# Editing an antibody against a Xanthomonas transcriptional regulator

The target is a transcriptional regulator from Xanthomonas, possibly a single domain of it.

Target sequence: MSLGARLKAERKRLRLTQIEMAEACGISRWAQLYFEKDINVPGGAYLLAAYAAGVDVMYVLLGQPSKIEPAALRLLTAFDRAPASTRESVLSLLGVAQQDGSR

Starting antibody Fv, with heavy chain (HC) and light chain (LC) each numbered sequentially: VH: EVQLVESGGGLVQPGGSLRLSCAASGYTPTVNAINWVRQAPGKGLEWVGDIFTRSSSINYNQNFKDRFTISRDKSKNTAYLQMNSLRAEDTAVYYCARVVIIIRERRLYYYWGQGTLVTVSS VL: DIQMTQSPSSLSASVGDRVTITCRASESVTTDGYSRLNWFQQKPGKAPKLLIYSGSTLQSGVPSRFSGSGSGTDFTLTISSLQPEDFATYYCHQYGDDSQAFGQGTKVEIK

Computed backbone of the complex, before any changes:
Amino acid sequence: MSLGARLKAERKRLRLTQIEMAEACGISRWAQLYFEKDINVPGGAYLLAAYAAGVDVMYVLLGQPSKIEPAALRLLTAFDRAPASTRESVLSLLGVAQQDGSR
Amino acid sequence: EVQLVESGGGLVQPGGSLRLSCAASGYTPTVNAINWVRQAPGKGLEWVGDIFTRSSSINYNQNFKDRFTISRDKSKNTAYLQMNSLRAEDTAVYYCARVVIIIRERRLYYYWGQGTLVTVSS
Amino acid sequence: DIQMTQSPSSLSASVGDRVTITCRASESVTTDGYSRLNWFQQKPGKAPKLLIYSGSTLQSGVPSRFSGSGSGTDFTLTISSLQPEDFATYYCHQYGDDSQAFGQGTKVEIK
């Protein structure tokens, strides 16, 4: 998907029309349309406003969602609270190279 | 608290013109539009049009597009409804209403003025 | 533009009655599972008051006896137990991409 297509998907997820999205971001409806059609690339001021309105800007720019799934968040929280020996065992079970933080 | 005050109503002859004002006070965070809604005596509500406050997008009910113009003065936080070529059937109470959408909470609010009466009569 | 038709135009009911008002749109007002459909209450001499938005979401401060349902083109406002203060005219309202419309209204009179 293109940047514009991901931006359109995020607007629809937020239940906004193009006019409402433009209003939330302080731009004209036509500027919003041109971003969604990949005619123009949005600048930083727009992206900050879109982020404040609830757009996943990392997803729009890079195609990768910034939100951590609830199950993944529970796993990360449990891992962070676990003893070092447990963390090492989990990493070994998953086949993840372990890193010495003193390096 | 959001406050809206309509003004500019009154008696006008058919074919005449009148400009209504809607002063909005207070602050709202994300999606805001000022709506003009009218109600003829004993009749229902009729949407006239709106203006979005940051993007300046303007939309009209097609029945009024050729005679009514919506605008605003950002420096005065005031929206206007310019009505031209007025007819007897335009006699109504004219409301302004501010719609606010709080996107992250998926909440929608309406704030209405008290209305201003426009009478079109010989 | 989308036309909105309410039924009935008026009704009389007693305190405690269940009241149902229907609204039909000429085109779907539902996109991706959410509906751009409001219900307003208006008492004589007063500005309208938002009761229900998004088809079924109750506005803060509105009594729970009011509920909204439906999707697509057909929507219903229900008052589960009519109270004396519910004497009013009720309007459905759609707001879309660049136009809006109200239904013609339903006047609810208490016997």

All structures and binding outcomes here come from computation, not measurement.

## HC F52W/V99Y

HC F52 rests against target I19 and E23, while HC V99 has no lasting target contact. What do larger, aromatic replacements do?

Result: The modelled interface improves, and this candidate becomes the parent sequence. W52 extends its contacts to target E20, which Y99 both touches and hydrogen-bonds. LC D97 also gains contact with target Q18. The rings probably fill space around E20, though their contributions cannot be separated.

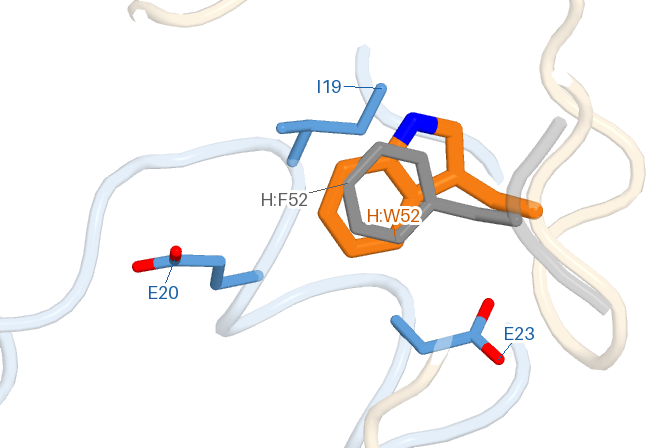
HC F52W near target I19, E20 and E23, with the old side chain gray, the new one orange and target residues blue. Here and below, any dashes link polar atoms that lie close in one sampled model; only those that persist from model to model count as bonds in the text.

## LC D32E

LC D32 forms a salt bridge with target K12. How does a longer acid fare?

Result: Predicted binding is about the same, and the parent sequence stays. E32 touches K12 without the salt bridge, suggesting that this charge pair contributes little.

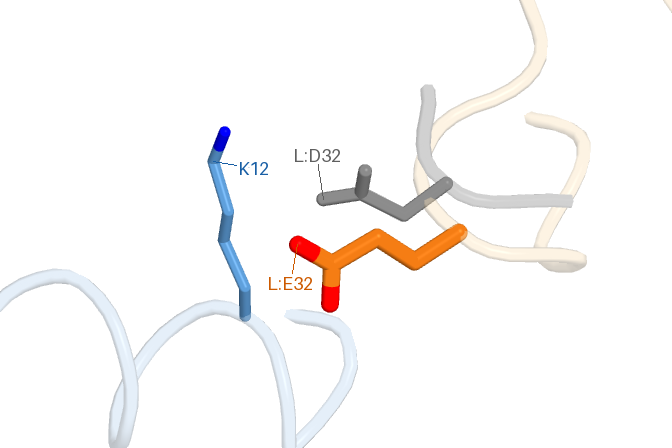
LC D32E beside target K12.

## LC Y95M

LC Y95 only grazes target E20. What happens with a flexible methionine in place of the ring?

Result: The edit is predicted to be harmless but brings no gain, so it is dropped. M95 makes no persistent target contact, and the tyrosine probably had little to lose.

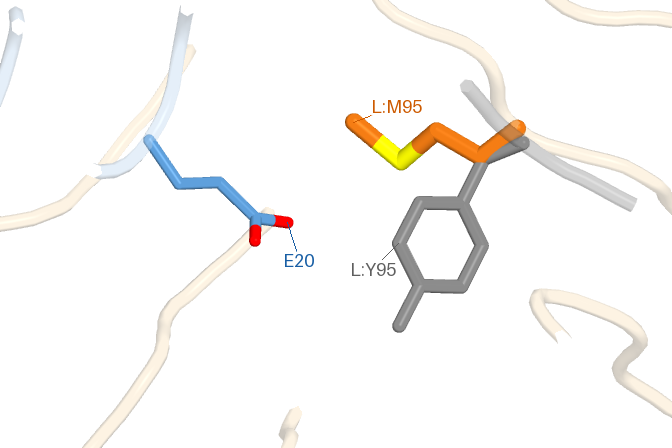
LC Y95M near target E20.

## HC R54E with LC D97F

HC R54 touches target E23 and G26, hydrogen-bonding to E23 through its own backbone and to the backbone of A24. LC D97 contacts target Q18 and R29, bonds to the Q18 and I19 backbone, and forms a salt bridge with R29. What follows from a charge reversal at HC 54 and a ring at LC 97?

Result: The pair is computed to be unfavorable and is discarded. E54 keeps the backbone bond but brings negative charge close to E23, while F97 merely brushes I19. Repulsion, lost polar bonds or both could be responsible.

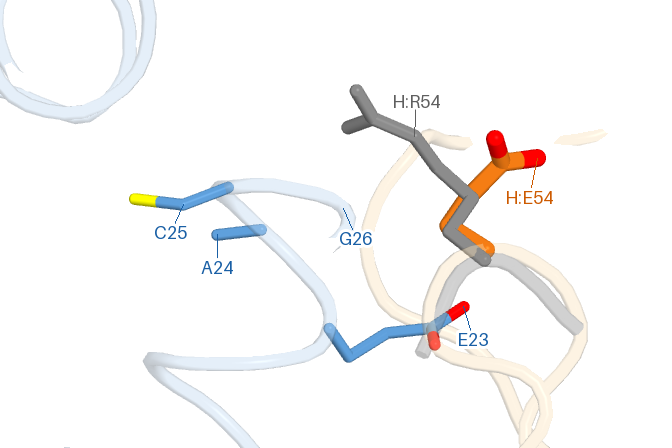
HC R54E beside target E23, A24 and G26.

## LC D32S/D97W

These aspartates pair with target K12 and R29, respectively. How do a small serine and a bulky tryptophan compare?

Result: The modelled interface deteriorates, so the parent sequence stands. S32 loses contact with the target. W97 lies against Q18 and R29 but lacks the hydrogen bonds and salt bridge. Since the K12 bridge seemed dispensable earlier, D97W is the likelier cause.

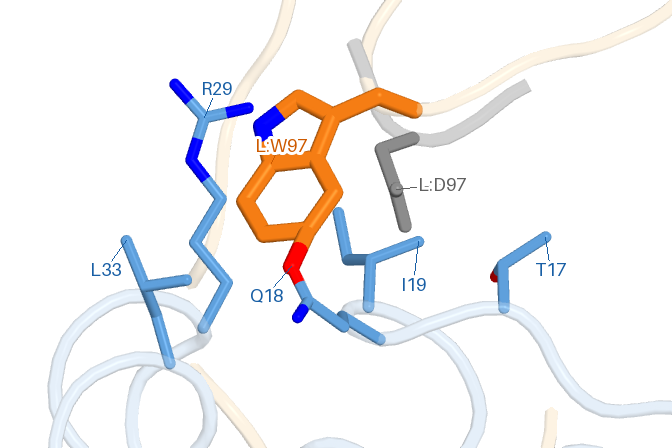
LC D97W among target T17, Q18, I19 and R29.

## HC R54K with LC Y34H

HC R54 sits by target E23, A24 and G26, and LC Y34 leans on target R15. What do a different base and a smaller ring change?

Result: Predicted binding hardly moves, and neither edit is kept. K54 retains the E23 backbone bond and G26 contact, though not the bond to A24, and H34 still meets R15. Both appear to preserve enough of the original chemistry.

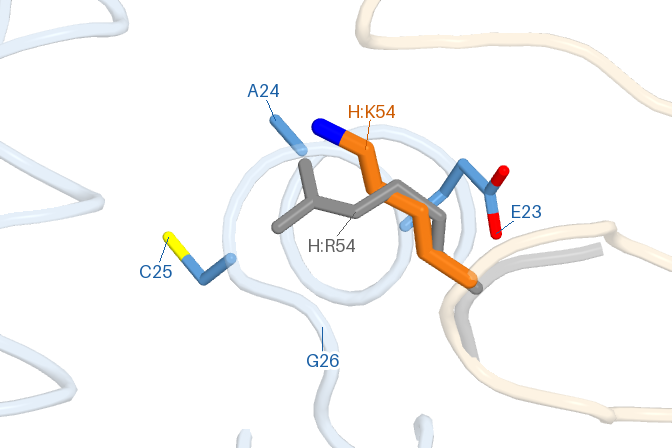
HC R54K beside target E23, A24 and G26.

## HC S55E with LC D32E

HC S55 touches target A22 and hydrogen-bonds to E23 through both backbone and side chain. LC D32 pairs with target K12. What does glutamate do at both positions?

Result: The candidate is predicted to impair binding severely and is set aside. Its placement on the target is too uncertain to read contacts from. D32E alone was neutral, which points to S55E, probably too bulky here and repelled by E23.

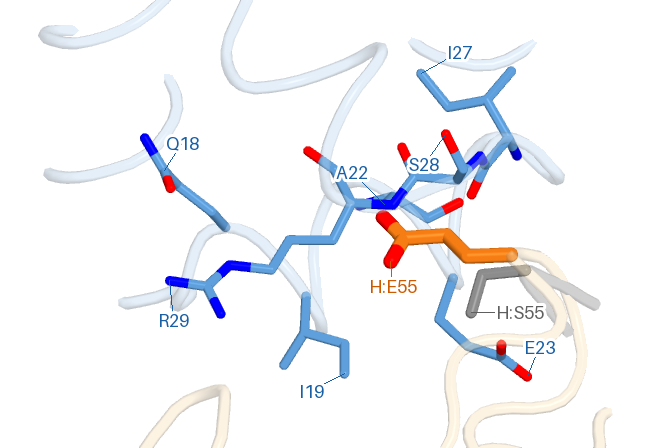
HC S55E laid onto the parent sequence's pose, near target A22, E23 and I27.

## HC W52H with LC D97L

HC W52 covers target I19, E20 and E23, while LC D97 bonds to target Q18, I19 and R29. How do histidine and leucine fare in their places?

Result: The modelled interface deteriorates sharply, and the parent sequence is retained. H52 no longer reaches E20, L97 only skims T17 and I19, and HC R54, S55 and S57 each lose contact with a target residue. Reduced ring surface and missing polar bonds may both contribute.

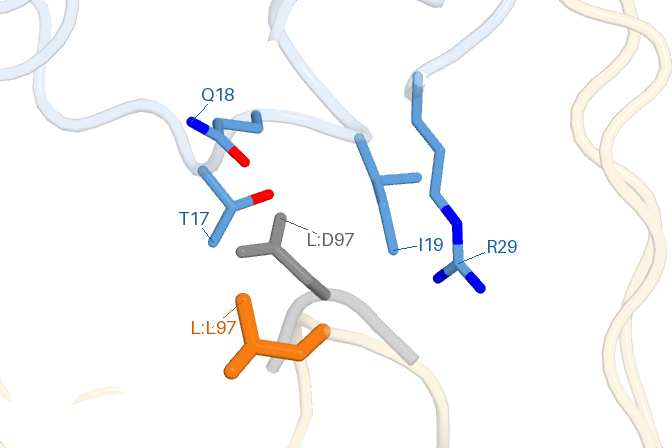
LC D97L near target T17, Q18, I19 and R29.

## LC G96H/D98G

LC G96 lightly touches target T17 and I19, and LC D98 forms a salt bridge with target R29. What comes of editing both neighbors of D97?

Result: The pair is computed to be neutral and is not carried forward. H96 has no stable target contact, G98 only grazes I19 and R29, and D97 loses its hold on Q18. The D98 bridge appears expendable, perhaps because D97 still pairs with R29.

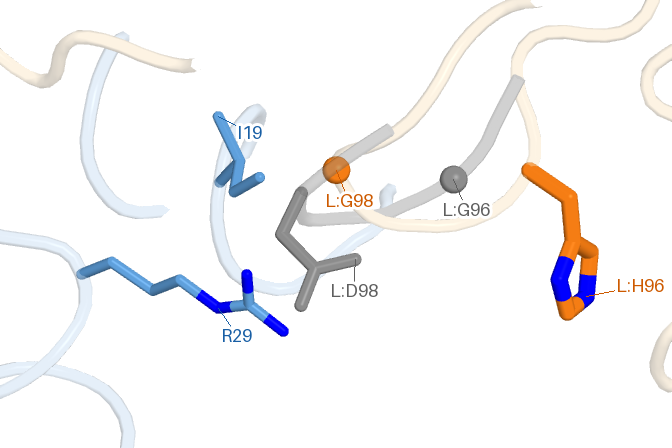
LC G96H/D98G near target I19 and R29.

## HC S55D with LC T31I

HC S55 nestles against target A22 and bonds to E23, whereas LC T31 just reaches target K12. What is the effect of a short acid and a hydrophobic side chain?

Result: This combination is predicted to be very harmful and is dropped. No reliable binding arrangement emerges. T31I is untested alone, but the resemblance to the S55E candidate suggests crowding or repulsion at HC 55.

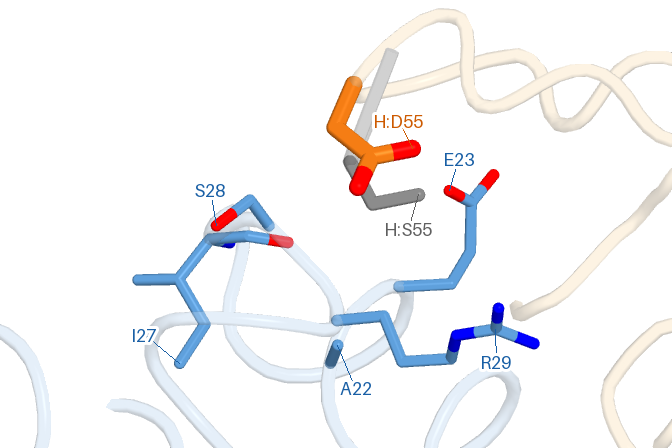
HC S55D near target A22, E23 and I27.

## LC D32Y/D97P

LC D32 pairs with target K12, and LC D97 with target R29 and the Q18 and I19 backbone. Can tyrosine and proline stand in for them?

Result: These edits are computed to be unfavorable, leaving the parent sequence in place. Y32 touches K12, and P97 keeps only nonpolar contact with R29. Proline lacks aspartate's bonding groups and constrains the loop, a plausible cause, although the edits are not separated.

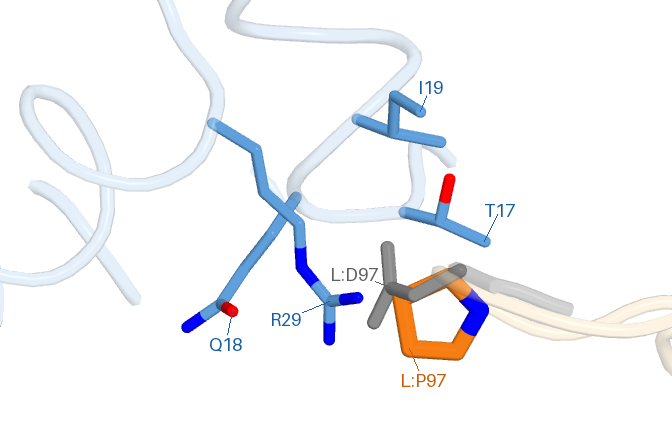
LC D97P near target Q18, I19 and R29.

## HC S57D with LC Y34H

HC S57 contacts target I19, and LC Y34 lies against target R15. What do aspartate and histidine bring?

Result: The candidate is predicted to improve binding and becomes the parent sequence. D57 keeps I19, adds S28 and R29, and hydrogen-bonds to the R29 backbone, while HC S55 loses its side-chain bond to E23. H34 still touches R15 and appeared earlier in a neutral pair, so S57D is the more likely source of the gain.

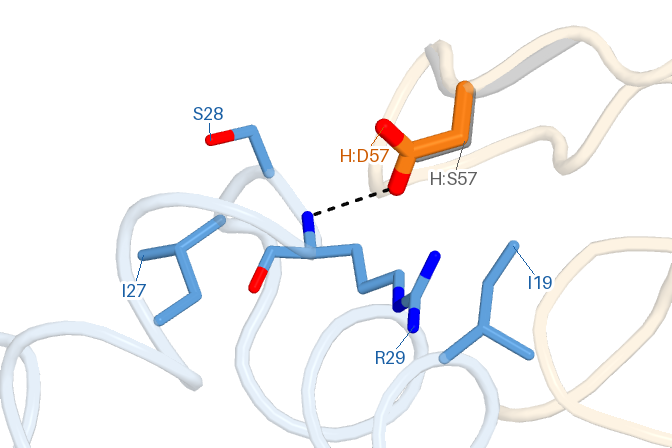
HC S57D among target I19, S28 and R29.

## HC N32S

HC N32 hydrogen-bonds to target E23 through its backbone. Does a shorter side chain make a difference?

Result: The modelled interface is about as good as before, and the edit is not adopted. S32 makes the same backbone bond, which may explain the tolerance, although HC T53 and R54 give up some contacts.

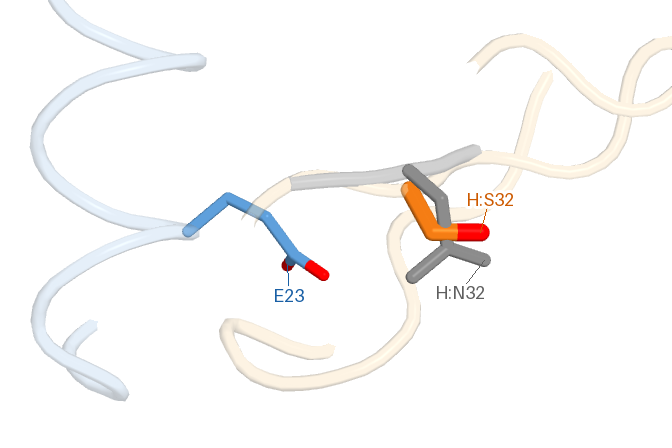
HC N32S beside target E23.

## HC S55L

HC S55 now touches target A22 and keeps its backbone bond to E23. How does an uncharged leucine do here?

Result: On its own, this edit is computed to be strongly unfavorable, and serine stays. L55 meets target I27 instead of A22 and E23. HC N32 loses its E23 bond, and HC D57 loses contact with S28 and R29. With no charge added, bulk is the likely problem, which also fits the glutamate and aspartate candidates.

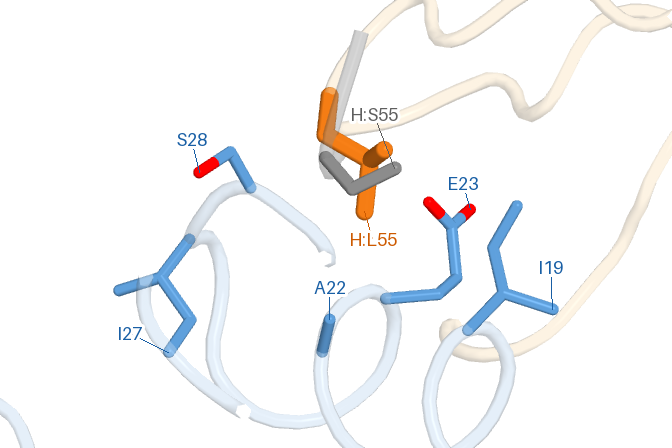
HC S55L among target A22, E23 and I27.

## LC D32W

LC D32 is still paired with target K12. What does a large aromatic side chain offer?

Result: Predicted binding is essentially unchanged, so the parent sequence remains. W32 trades the salt bridge for contact with A9 and K12. As with glutamate, this part of the interface seems to have little influence.

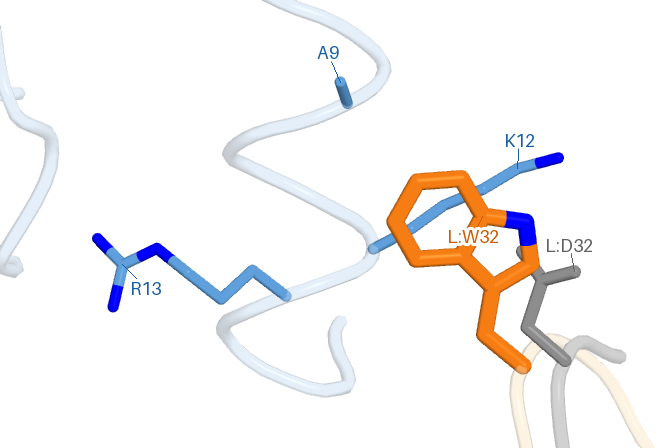
LC D32W near target A9, K12 and R13.

## HC L108R

HC L108, in the third heavy-chain binding loop, has no sustained target contact. What happens when it becomes arginine?

Result: The edit is predicted to be helpful and enters the parent sequence. R108 forms a salt bridge with target E20 and a hydrogen bond to the R15 backbone. Its length and positive charge probably let it reach polar partners that leucine cannot use.

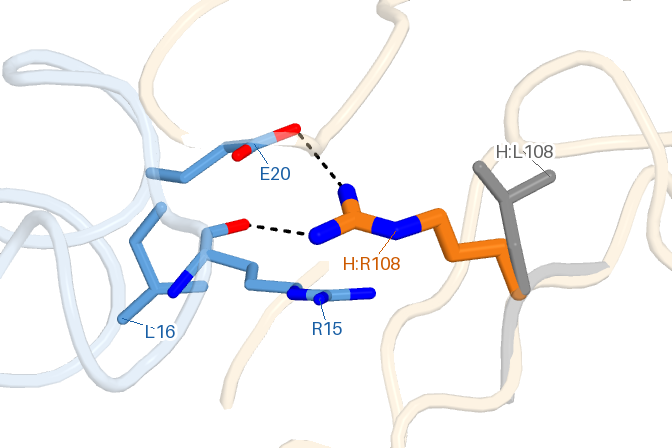
HC L108R near target R15, L16 and E20, with the old binder laid onto the new pose.

## HC D57L

HC D57 contacts target I19, S28 and R29 and bonds to the R29 backbone. How does leucine, similar in shape but nonpolar, compare?

Result: The edit is predicted to impair binding, and aspartate is kept. L57 still touches I19 and R29 but loses S28 and the hydrogen bond. New contacts by HC S55 and LC D97 do not make up for this, suggesting that the position benefits from a hydrogen-bond acceptor that reaches the backbone.

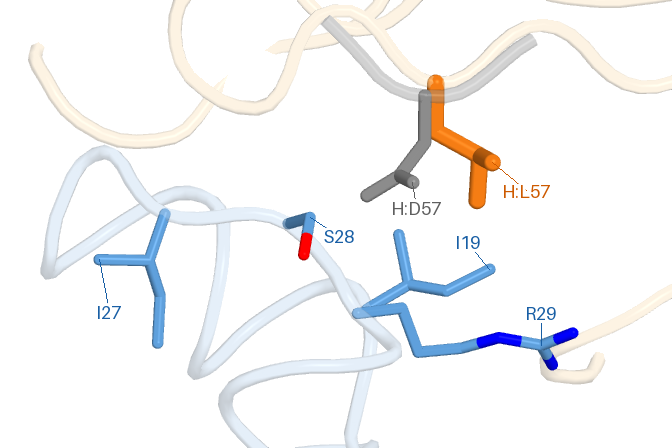
HC D57L among target I19, S28 and R29.

## What this target wants from a binder

The best design carries HC F52W/S57D/V99Y/L108R and LC Y34H. It is predicted to bind far better than the start, with a confidently modelled interface.

Final sequence: VH: EVQLVESGGGLVQPGGSLRLSCAASGYTPTVNAINWVRQAPGKGLEWVGDIWTRSSDINYNQNFKDRFTISRDKSKNTAYLQMNSLRAEDTAVYYCARYVIIIRERRRYYYWGQGTLVTVSS VL: DIQMTQSPSSLSASVGDRVTITCRASESVTTDGHSRLNWFQQKPGKAPKLLIYSGSTLQSGVPSRFSGSGSGTDFTLTISSLQPEDFATYYCHQYGDDSQAFGQGTKVEIK

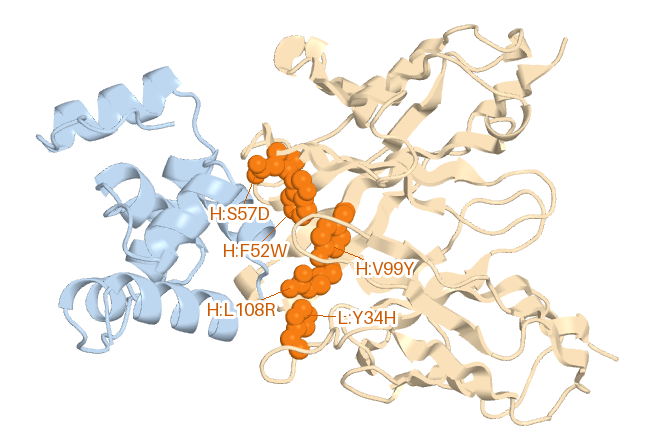
The final complex, with the target pale blue, the binder pale orange and side chains that differ from the start as orange spheres.

The predictions favor surrounding the target's acidic E20 and E23 with complementary groups. At E20, that means a long, positive arginine at HC 108, plus the aromatic pair HC W52 and Y99, which were introduced together. E23 is held largely by backbone bonds from HC 32 and 53 to 55, and HC 55 appears to need a small side chain such as serine.

Around target I19 and R29, the models prefer aspartates at HC 57 and LC 97, which bond to exposed backbone, with D97 also pairing with R29's charge. Every candidate replacing D97 fares worse, though each carries a second edit. HC I101 and I103 supply hydrophobic contact around target L14, L16 and A53, but are untested.

LC 32, 34, 95, 96 and 98 and HC 32 appear tolerant of at least some edits. The predictions argue against bulk at HC 55, nonpolar replacements at HC 57 or LC 97 and, less certainly, an acid at HC 54 or a smaller ring at HC 52.